# A nanobody against the helix and strand surface of a DUF503 protein

The starting design is a 121-residue nanobody (VHH) that sets all three CDR loops against a DUF503 domain-containing protein from Thermotogota, across a helix and the neighbouring strand. All structures and binding outcomes described here are computed predictions, not measurements.

Target sequence: MNKPVCCKYEVTLRVDGLFSLKSKRSLVGRLKTVLGTRWKVCVCESHRQDDLKYIGLTIAYLASTRNQAEDILHRLGVALEEESNGIIESSELSTC

Starting nanobody: QVQLQESGGGLVQAGGSLRLSCTYSGQVSSIFGLGWFRQAPGKERETVATISRILGTTQYADAVKGRFTISRDNAKDTVYLEMNSLKPEDTAVYYCASLRIASRSDTFDNWGQGTQVTVSS

Structure prediction before any mutation:
Amino acid sequence: MNKPVCCKYEVTLRVDGLFSLKSKRSLVGRLKTVLGTRWKVCVCESHRQDDLKYIGLTIAYLASTRNQAEDILHRLGVALEEESNGIIESSELSTC
Amino acid sequence: QVQLQESGGGLVQAGGSLRLSCTYSGQVSSIFGLGWFRQAPGKERETVATISRILGTTQYADAVKGRFTISRDNAKDTVYLEMNSLKPEDTAVYYCASLRIASRSDTFDNWGQGTQVTVSS
Repeated sequence: MNKPVCCKYEVTLRVDGLFSLKSKRSLVGRLKTVLGTRWKVCVCESHRQDDLKYIGLTIAYLASTRNQAEDILHRLGVALEEESNGIIESSELSTC
Repeated sequence: QVQLQESGGGLVQAGGSLRLSCTYSGQVSSIFGLGWFRQAPGKERETVATISRILGTTQYADAVKGRFTISRDNAKDTVYLEMNSLKPEDTAVYYCASLRIASRSDTFDNWGQGTQVTVSS
């Protein structure tokens, strides 16, 4: 039987076409809102805050099983690239 | 991009064992899953076994359950296929492949060149 999983997903996105930190912070705000409302996950910007080419996020979520944890991870990856029009350069998941 | 290189294929008698290795390099942190696939002459490529990169969740084709084991060593960026109780019908070219974390398709998107496994009766 699978046990519930507490997940911490650290992701680095490369995003081209941001010309100011104001524009970047607007995009980050939209990502946090979309993920927080549609996906019911907790999101913070955790790294690369002053880098116009990258967005660094940490995302926390719960899953009922290890299979669901990885399904959510894959779907979050797709959503992040769709909403940012960027490319994930790294994804790391740790469990609590 | 991720690059994949298989090794460990060869000729083995029925009932024997063989271990395949696949080393991956490049943007390895973007890999969601890894897998072994095989293609016999005149047949379509089929899934043998898959493993997720981070949590190590495995899946196996019914034909190989109990005989084959997929594993990975993240410190060496290597995935393995341990094949026991080999049968002549296991004869095929075996391919290693990876699936990117944000791929919208469940089709593996990076492939190695393959390694031949031949099981004689």

Numbering is sequential along each chain and follows no antibody scheme. In CDR1, Ser29 rests on target Ser90 and hydrogen bonds to Ser91 and Glu92, while Phe32 covers target Glu70, Leu73 and His74. In CDR2, Ser52, Thr57 and the Leu55 backbone hydrogen bond to target Glu70. Binder Arg53 forms a salt bridge with target Glu92, and Ile54 and Leu55 meet target Leu93.

In CDR3, Ile101 lies among target Leu73, Ile88 and Ser91, and Ala102 sits against target Gly77 and Glu81. Binder Arg100 and Arg104 pair with target Glu81 and Glu82, respectively.

Each mutant is made from, and compared with, the best design so far, called the reference.

## CDR3 and the helical face

The model estimates that p.Thr57Ser/p.Ala102Gly leaves binding about the same, so the starting design remains the reference. Ser57 keeps a hydroxyl and its hydrogen bond to target Glu70. Gly102, lacking a methyl group, only grazes target Gly77 and Glu81, and hydrogen bonds from binder Arg100 and Ile101 are lost. The contacts do not explain why these losses cost so little.

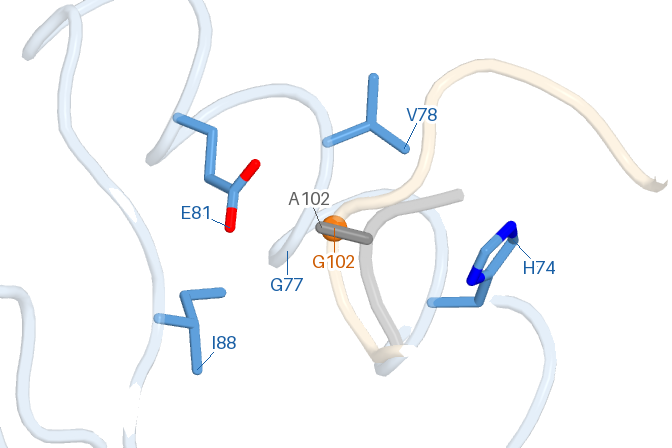
Close-up of p.Ala102Gly, with the old side chain in gray, the new residue in orange, and target His74, Gly77, Val78, Glu81 and Ile88 in blue. In every panel, a dashed line is a polar contact in that particular model; a bond that most other predictions lack is treated as absent in the text.

For p.Ile101Pro, predicted affinity falls far below the reference. The mutant cannot be placed reliably, so its contacts are unknown. Ile101 links target Leu73 on the helix to Ile88 and Ser91 on the strand. Proline reaches less far and constrains the backbone, and either property could spoil that fit.

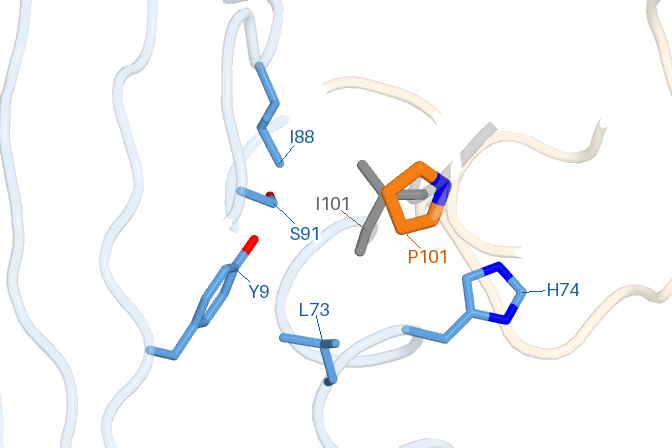
The p.Ile101Pro mutant laid onto the earlier design's pose, with target Tyr9, Leu73, His74, Ile88 and Ser91.

With p.Ser30Lys/p.Arg104Met, the binder is predicted to hold the target far less firmly, and no dependable complex emerges. Methionine cannot replace the salt bridge from Arg104 to target Glu82. Lysine adds length and charge where Ser30 only skims target Ile88 and Glu89. Either mutation could be responsible.

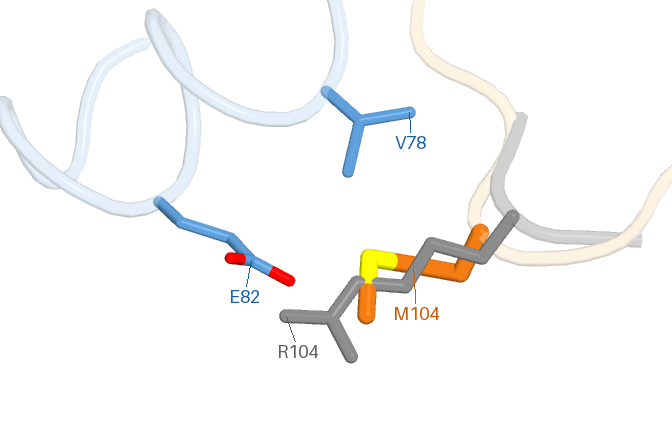
Close-up of p.Arg104Met with target Val78 and Glu82.

## CDR2 and its neighbours between helix and strand

The mutation p.Gly56Asn leaves predicted affinity essentially as it is and is not carried forward. Gly56 makes only glancing contact with target Glu70, and Asn56 finds no lasting partner. The added amide apparently sits outside the interface.

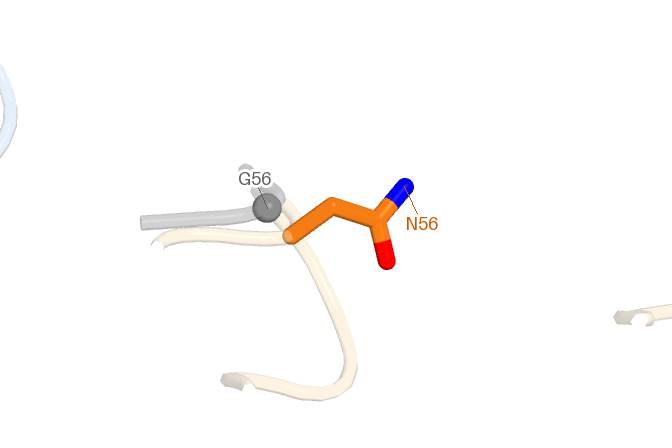
Close-up of p.Gly56Asn, with no target residue near enough to be drawn.

The model estimates that p.Ile54Gln/p.Ala102Tyr greatly diminishes binding, and it gives no trustworthy arrangement of the two proteins. Glutamine puts a flexible, polar group where Ile54 lies against target Glu92 and Leu93. Tyrosine brings a large ring to the spot where Ala102 meets target Gly77. Crowding at the helix is plausible, although the two effects cannot be separated.

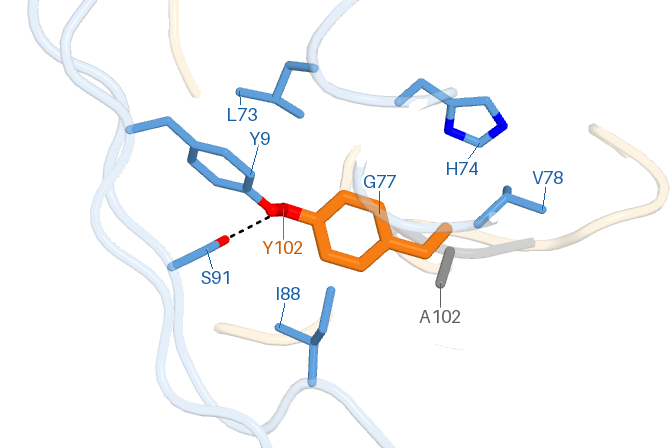
Close-up of p.Ala102Tyr, with target residues including Leu73, His74, Gly77, Val78 and Ile88.

For p.Thr57Tyr/p.Ile101Ser, computed affinity shows a steep decline from the reference, and the binding geometry is unresolved. Serine offers little nonpolar surface to replace that of Ile101 against target Leu73 and Ile88. Tyrosine retains a hydroxyl, but carries it much farther out than the one Thr57 presents to target Glu70. Both changes may contribute.

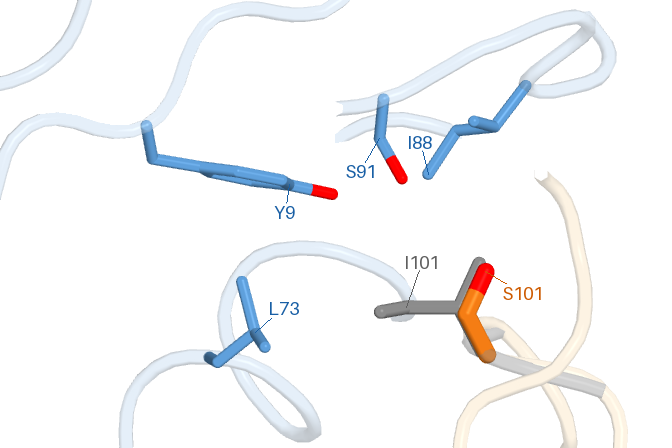
Close-up of p.Ile101Ser with target Tyr9, Leu73, Ile88 and Ser91.

With p.Ile54Tyr, the binder is predicted to hold the target more firmly, and this mutant becomes the reference. Tyr54 keeps the contacts with target Glu92 and Leu93, extends to Leu73 and Ser91, and hydrogen bonds to both the backbone and side chain of Ser91. Tyrosine seems to suit this mixed surface because its ring covers nonpolar atoms while its hydroxyl finds polar partners. Elsewhere, binder Ser29 gains a hydrogen bond to the target Glu89 backbone, and binder Ile101 loses its backbone bond to target His74.

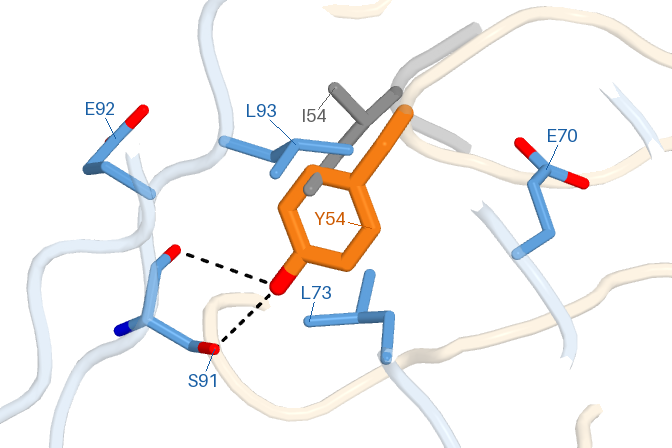
Close-up of p.Ile54Tyr with target Glu70, Leu73, Ser91, Glu92 and Leu93.

The pair p.Phe32Thr/p.Leu55Ile weakens predicted affinity. Where the Phe32 ring covers target Glu70, Leu73 and His74, the smaller Thr32 scarcely reaches Leu73. Ile55 adds contact with target Ala69 but lacks the backbone hydrogen bonds of Leu55 to target Arg66 and Glu70. Binder Tyr54 and Ser103 also lose hydrogen bonding, and a new contact between Arg104 and target Val78 evidently does not compensate.

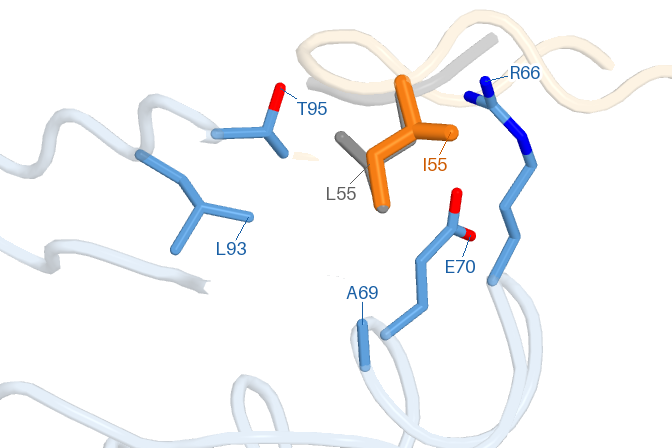
Close-up of p.Leu55Ile with target Arg66, Ala69, Glu70, Leu93 and Thr95.

The model estimates that p.Phe32Leu/p.Tyr54Arg sharply diminishes binding, leaving the nanobody's position uncertain. Both mutations remove an aromatic ring that touches target Leu73. Leucine is nonpolar but less broad than phenylalanine, and arginine brings charge to a site partly lined by leucines. Poorer coverage of this patch is a likely cause.

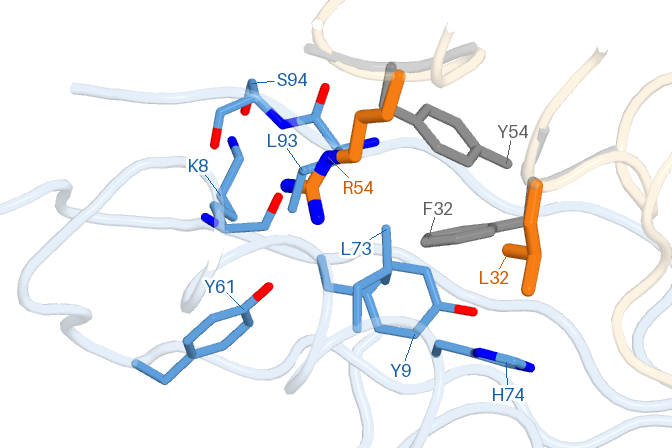
The p.Phe32Leu/p.Tyr54Arg mutant laid onto the earlier design's pose, with target residues including Tyr9, Leu73, His74 and Leu93.

## The CDR1 and CDR3 flanks

For p.Ser29Phe, predicted affinity declines from the reference. Ser29 fits against target Ser90 and hydrogen bonds to the Glu89 backbone, whereas Phe29 only brushes the strand from Glu89 to Glu92. This polar stretch appears to prefer a small hydrogen-bonding partner, and a larger side chain does not bring closer contact.

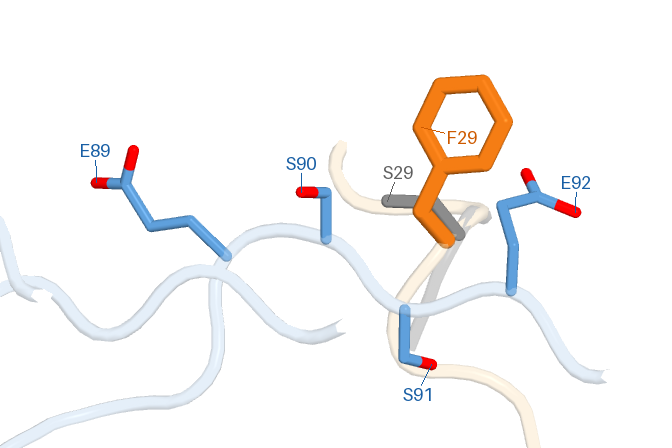
Close-up of p.Ser29Phe with target Glu89, Ser90, Ser91 and Glu92.

With p.Leu55Gln/p.Ser103Asp, the binder is expected to hold the target far less firmly, and the model settles on no clear complex. Glutamine is a polar substitute for the leucine that lies against target Arg66, Glu70 and Leu93. Ser103 bonds to target His74 through its backbone, which aspartate could also do in principle, but a negative charge may be unwelcome on this glutamate-rich helix.

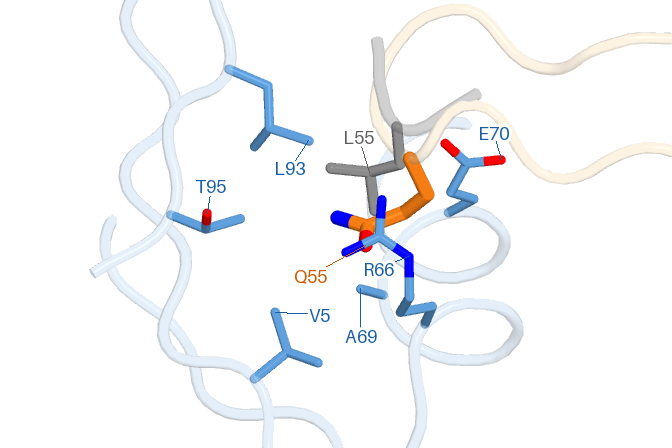
The p.Leu55Gln mutation laid onto the earlier design's pose, with target residues including Arg66, Ala69, Glu70 and Leu93.

The pair p.Ile101Val/p.Ser105Pro improves predicted affinity, and both mutations join Tyr54 in the reference. Val101 remains branched and nonpolar, touching target Ile88 and Ser91 where isoleucine touched Leu73 and Ile88. Pro105 rests against target His74, whereas Ser105 had no consistent partner, and its ring may also stiffen the loop. Neither mutation can be credited alone. The gain comes despite losing the bond from Ser29 to target Glu89 and the salt bridge from Arg104 to target Glu82, which suggests that the bridge is dispensable here.

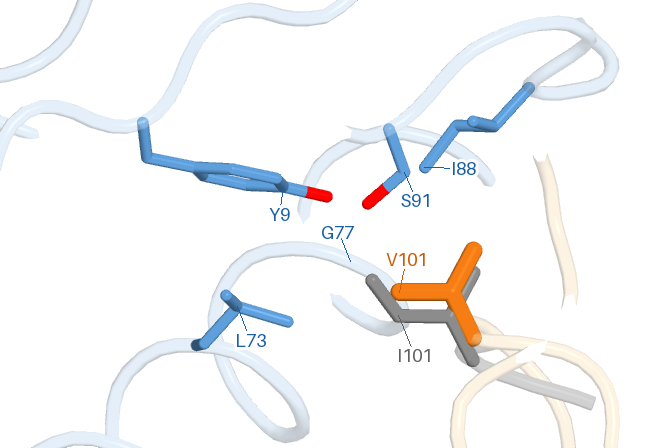
Close-up of p.Ile101Val with target Tyr9, Leu73, Gly77, Ile88 and Ser91.

The model estimates that p.Ser30Asp/p.Phe32Arg severely diminishes binding, and the new contacts cannot be assigned. Arginine might seem a good partner for target Glu70, but it replaces a ring that also covers Leu73 and His74. Asp30 would meanwhile bring negative charge close to target Glu89. Lost coverage and repulsion are both possible explanations.

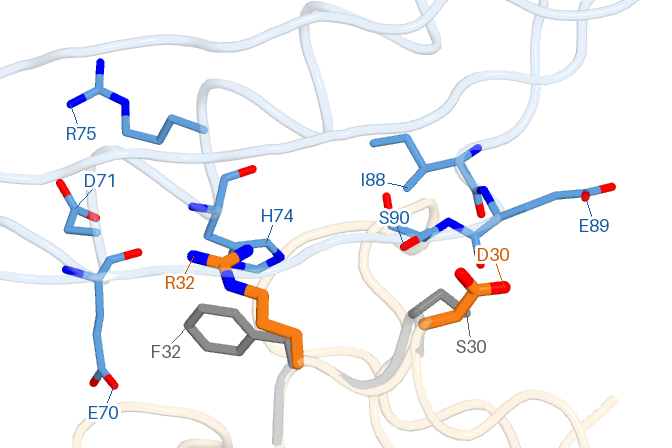
The p.Ser30Asp/p.Phe32Arg mutant laid onto the earlier design's pose, with target residues including Glu70, His74, Ile88 and Glu89.

## Around target Glu70 and Ser91

For p.Thr57Val/p.Leu99Ser, computed affinity drops far below the reference, with no reliable placement. Valine has the shape of threonine but lacks the hydroxyl that bonds to target Glu70. Leu99 has only marginal contact with target His74, so any harm from serine may be indirect, perhaps through the shape of CDR3. The contacts do not show which mutation matters.

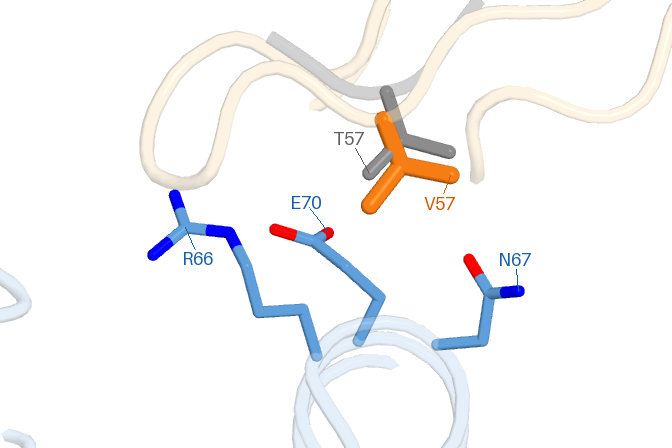
Close-up of p.Thr57Val with target Arg66, Asn67 and Glu70.

With p.Gly33Ser/p.Thr57Ile, the binder is predicted to hold the target more firmly, and both mutations enter the reference. Ile57 exchanges the hydrogen bond to target Glu70 for close contact with Arg66, Asn67 and Glu70, whose carbon atoms can support a nonpolar neighbour. Neither Gly33 nor Ser33 engages the target consistently, though serine could act within the binder. A hydroxyl at position 57 is thus not essential, which casts suspicion on p.Leu99Ser in the preceding mutant.

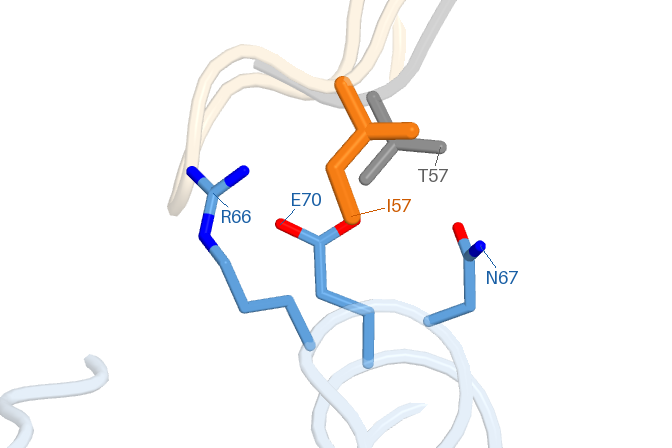
Close-up of p.Thr57Ile with target Arg66, Asn67 and Glu70.

The pair p.Arg53Tyr/p.Tyr54Asn weakens predicted affinity. Tyr53 makes no stable contact, giving up the arginine's salt bridge to target Glu92 and its bond to the Ser91 backbone. Asn54 touches target Leu93 and bonds to its backbone, but loses the tyrosine's reach to Leu73, Ser91 and Glu92. The reduced grip on the strand probably accounts for the decline.

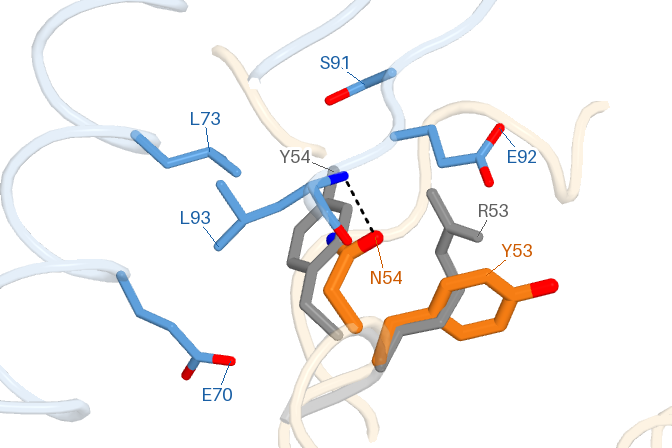
Close-up of p.Arg53Tyr/p.Tyr54Asn with target Glu70, Leu73, Ser91, Glu92 and Leu93.

## CDR3 beside target Glu81

The model estimates that p.Ala102Asp greatly diminishes binding, and it finds no convincing bound arrangement. In the reference, Ala102 sits directly against target Glu81. Aspartate would put a larger, negatively charged group beside that acidic residue, so repulsion and crowding are both likely.

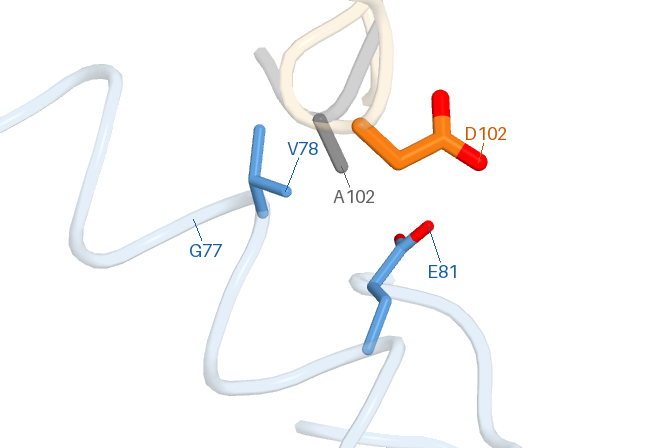
Close-up of p.Ala102Asp with target Gly77, Val78 and Glu81.

For p.Arg100Trp/p.Val101Leu, predicted affinity shows a large decline from the reference. Trp100 only skims target His74 and Glu81, losing the arginine's salt bridge to Glu81 and its bond to the Ile88 backbone. Leu101 meets target Leu73 instead of Ile88 and Ser91. The changes spread to the other loops: Ser29 and Tyr54 lose bonds to the target Ser91 backbone, and Phe32 leaves target Leu73. New bonds from binder Ser29 and Ser30 to the target backbone at Glu89 and Ile88 appear insufficient to compensate.

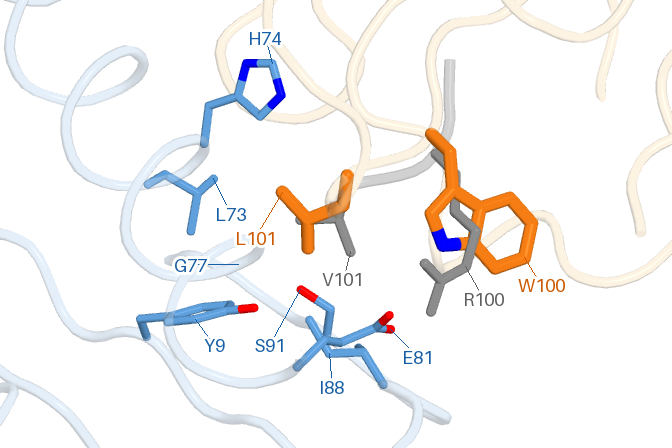
Close-up of p.Arg100Trp/p.Val101Leu, with target residues including Leu73, His74, Glu81, Ile88 and Ser91.

## The interface as a whole

The best design overall carries p.Gly33Ser/p.Ile54Tyr/p.Thr57Ile/p.Ile101Val/p.Ser105Pro. It is predicted to bind far better than the starting nanobody, and its interface is modelled with confidence.

Final nanobody: QVQLQESGGGLVQAGGSLRLSCTYSGQVSSIFSLGWFRQAPGKERETVATISRYLGITQYADAVKGRFTISRDNAKDTVYLEMNSLKPEDTAVYYCASLRVASRPDTFDNWGQGTQVTVSS

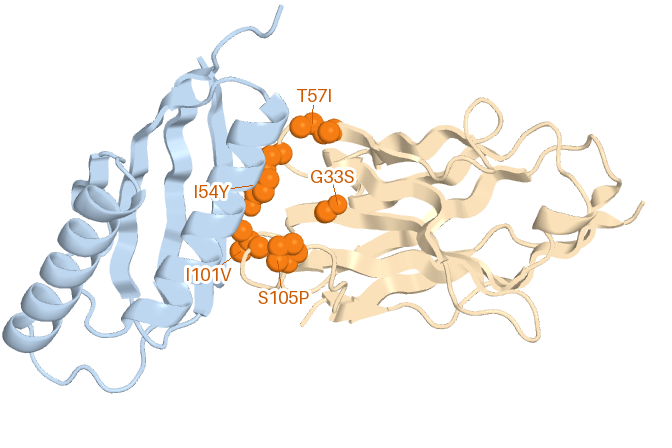
The whole final complex, with the target in pale blue, the binder in pale orange, and side chains that differ from the start as orange spheres.

The predictions favor a binder that covers the target's nonpolar Leu73, Ile88 and Leu93 while hydrogen bonding to the strand at Ser91. On the binder, this means an aromatic Phe32, a nonpolar Leu55, a branched valine or isoleucine at 101, and tyrosine at 54, the only improvement traced to a single mutation. Ile57 and Pro105 extend contact along the helix, although each gain is seen only alongside a second mutation.

Around this centre, the predictions favor binder Arg53 and Arg100 opposite target Glu92 and Glu81, a small polar residue at 29, and a small uncharged one at 102. Binder Ser52 and the Ser103 backbone retain hydrogen bonds to target Glu70 and His74, and Leu99 may be worth keeping for loop support.

The clearest things to avoid are proline at 101, aspartate at 102 and phenylalanine at 29. With less certainty, the paired mutations argue against removing the rings at 32 and 54, replacing the arginines at 53 and 100, making 55 or 101 polar, putting bulk at 102, or adding negative charge against this already acidic surface.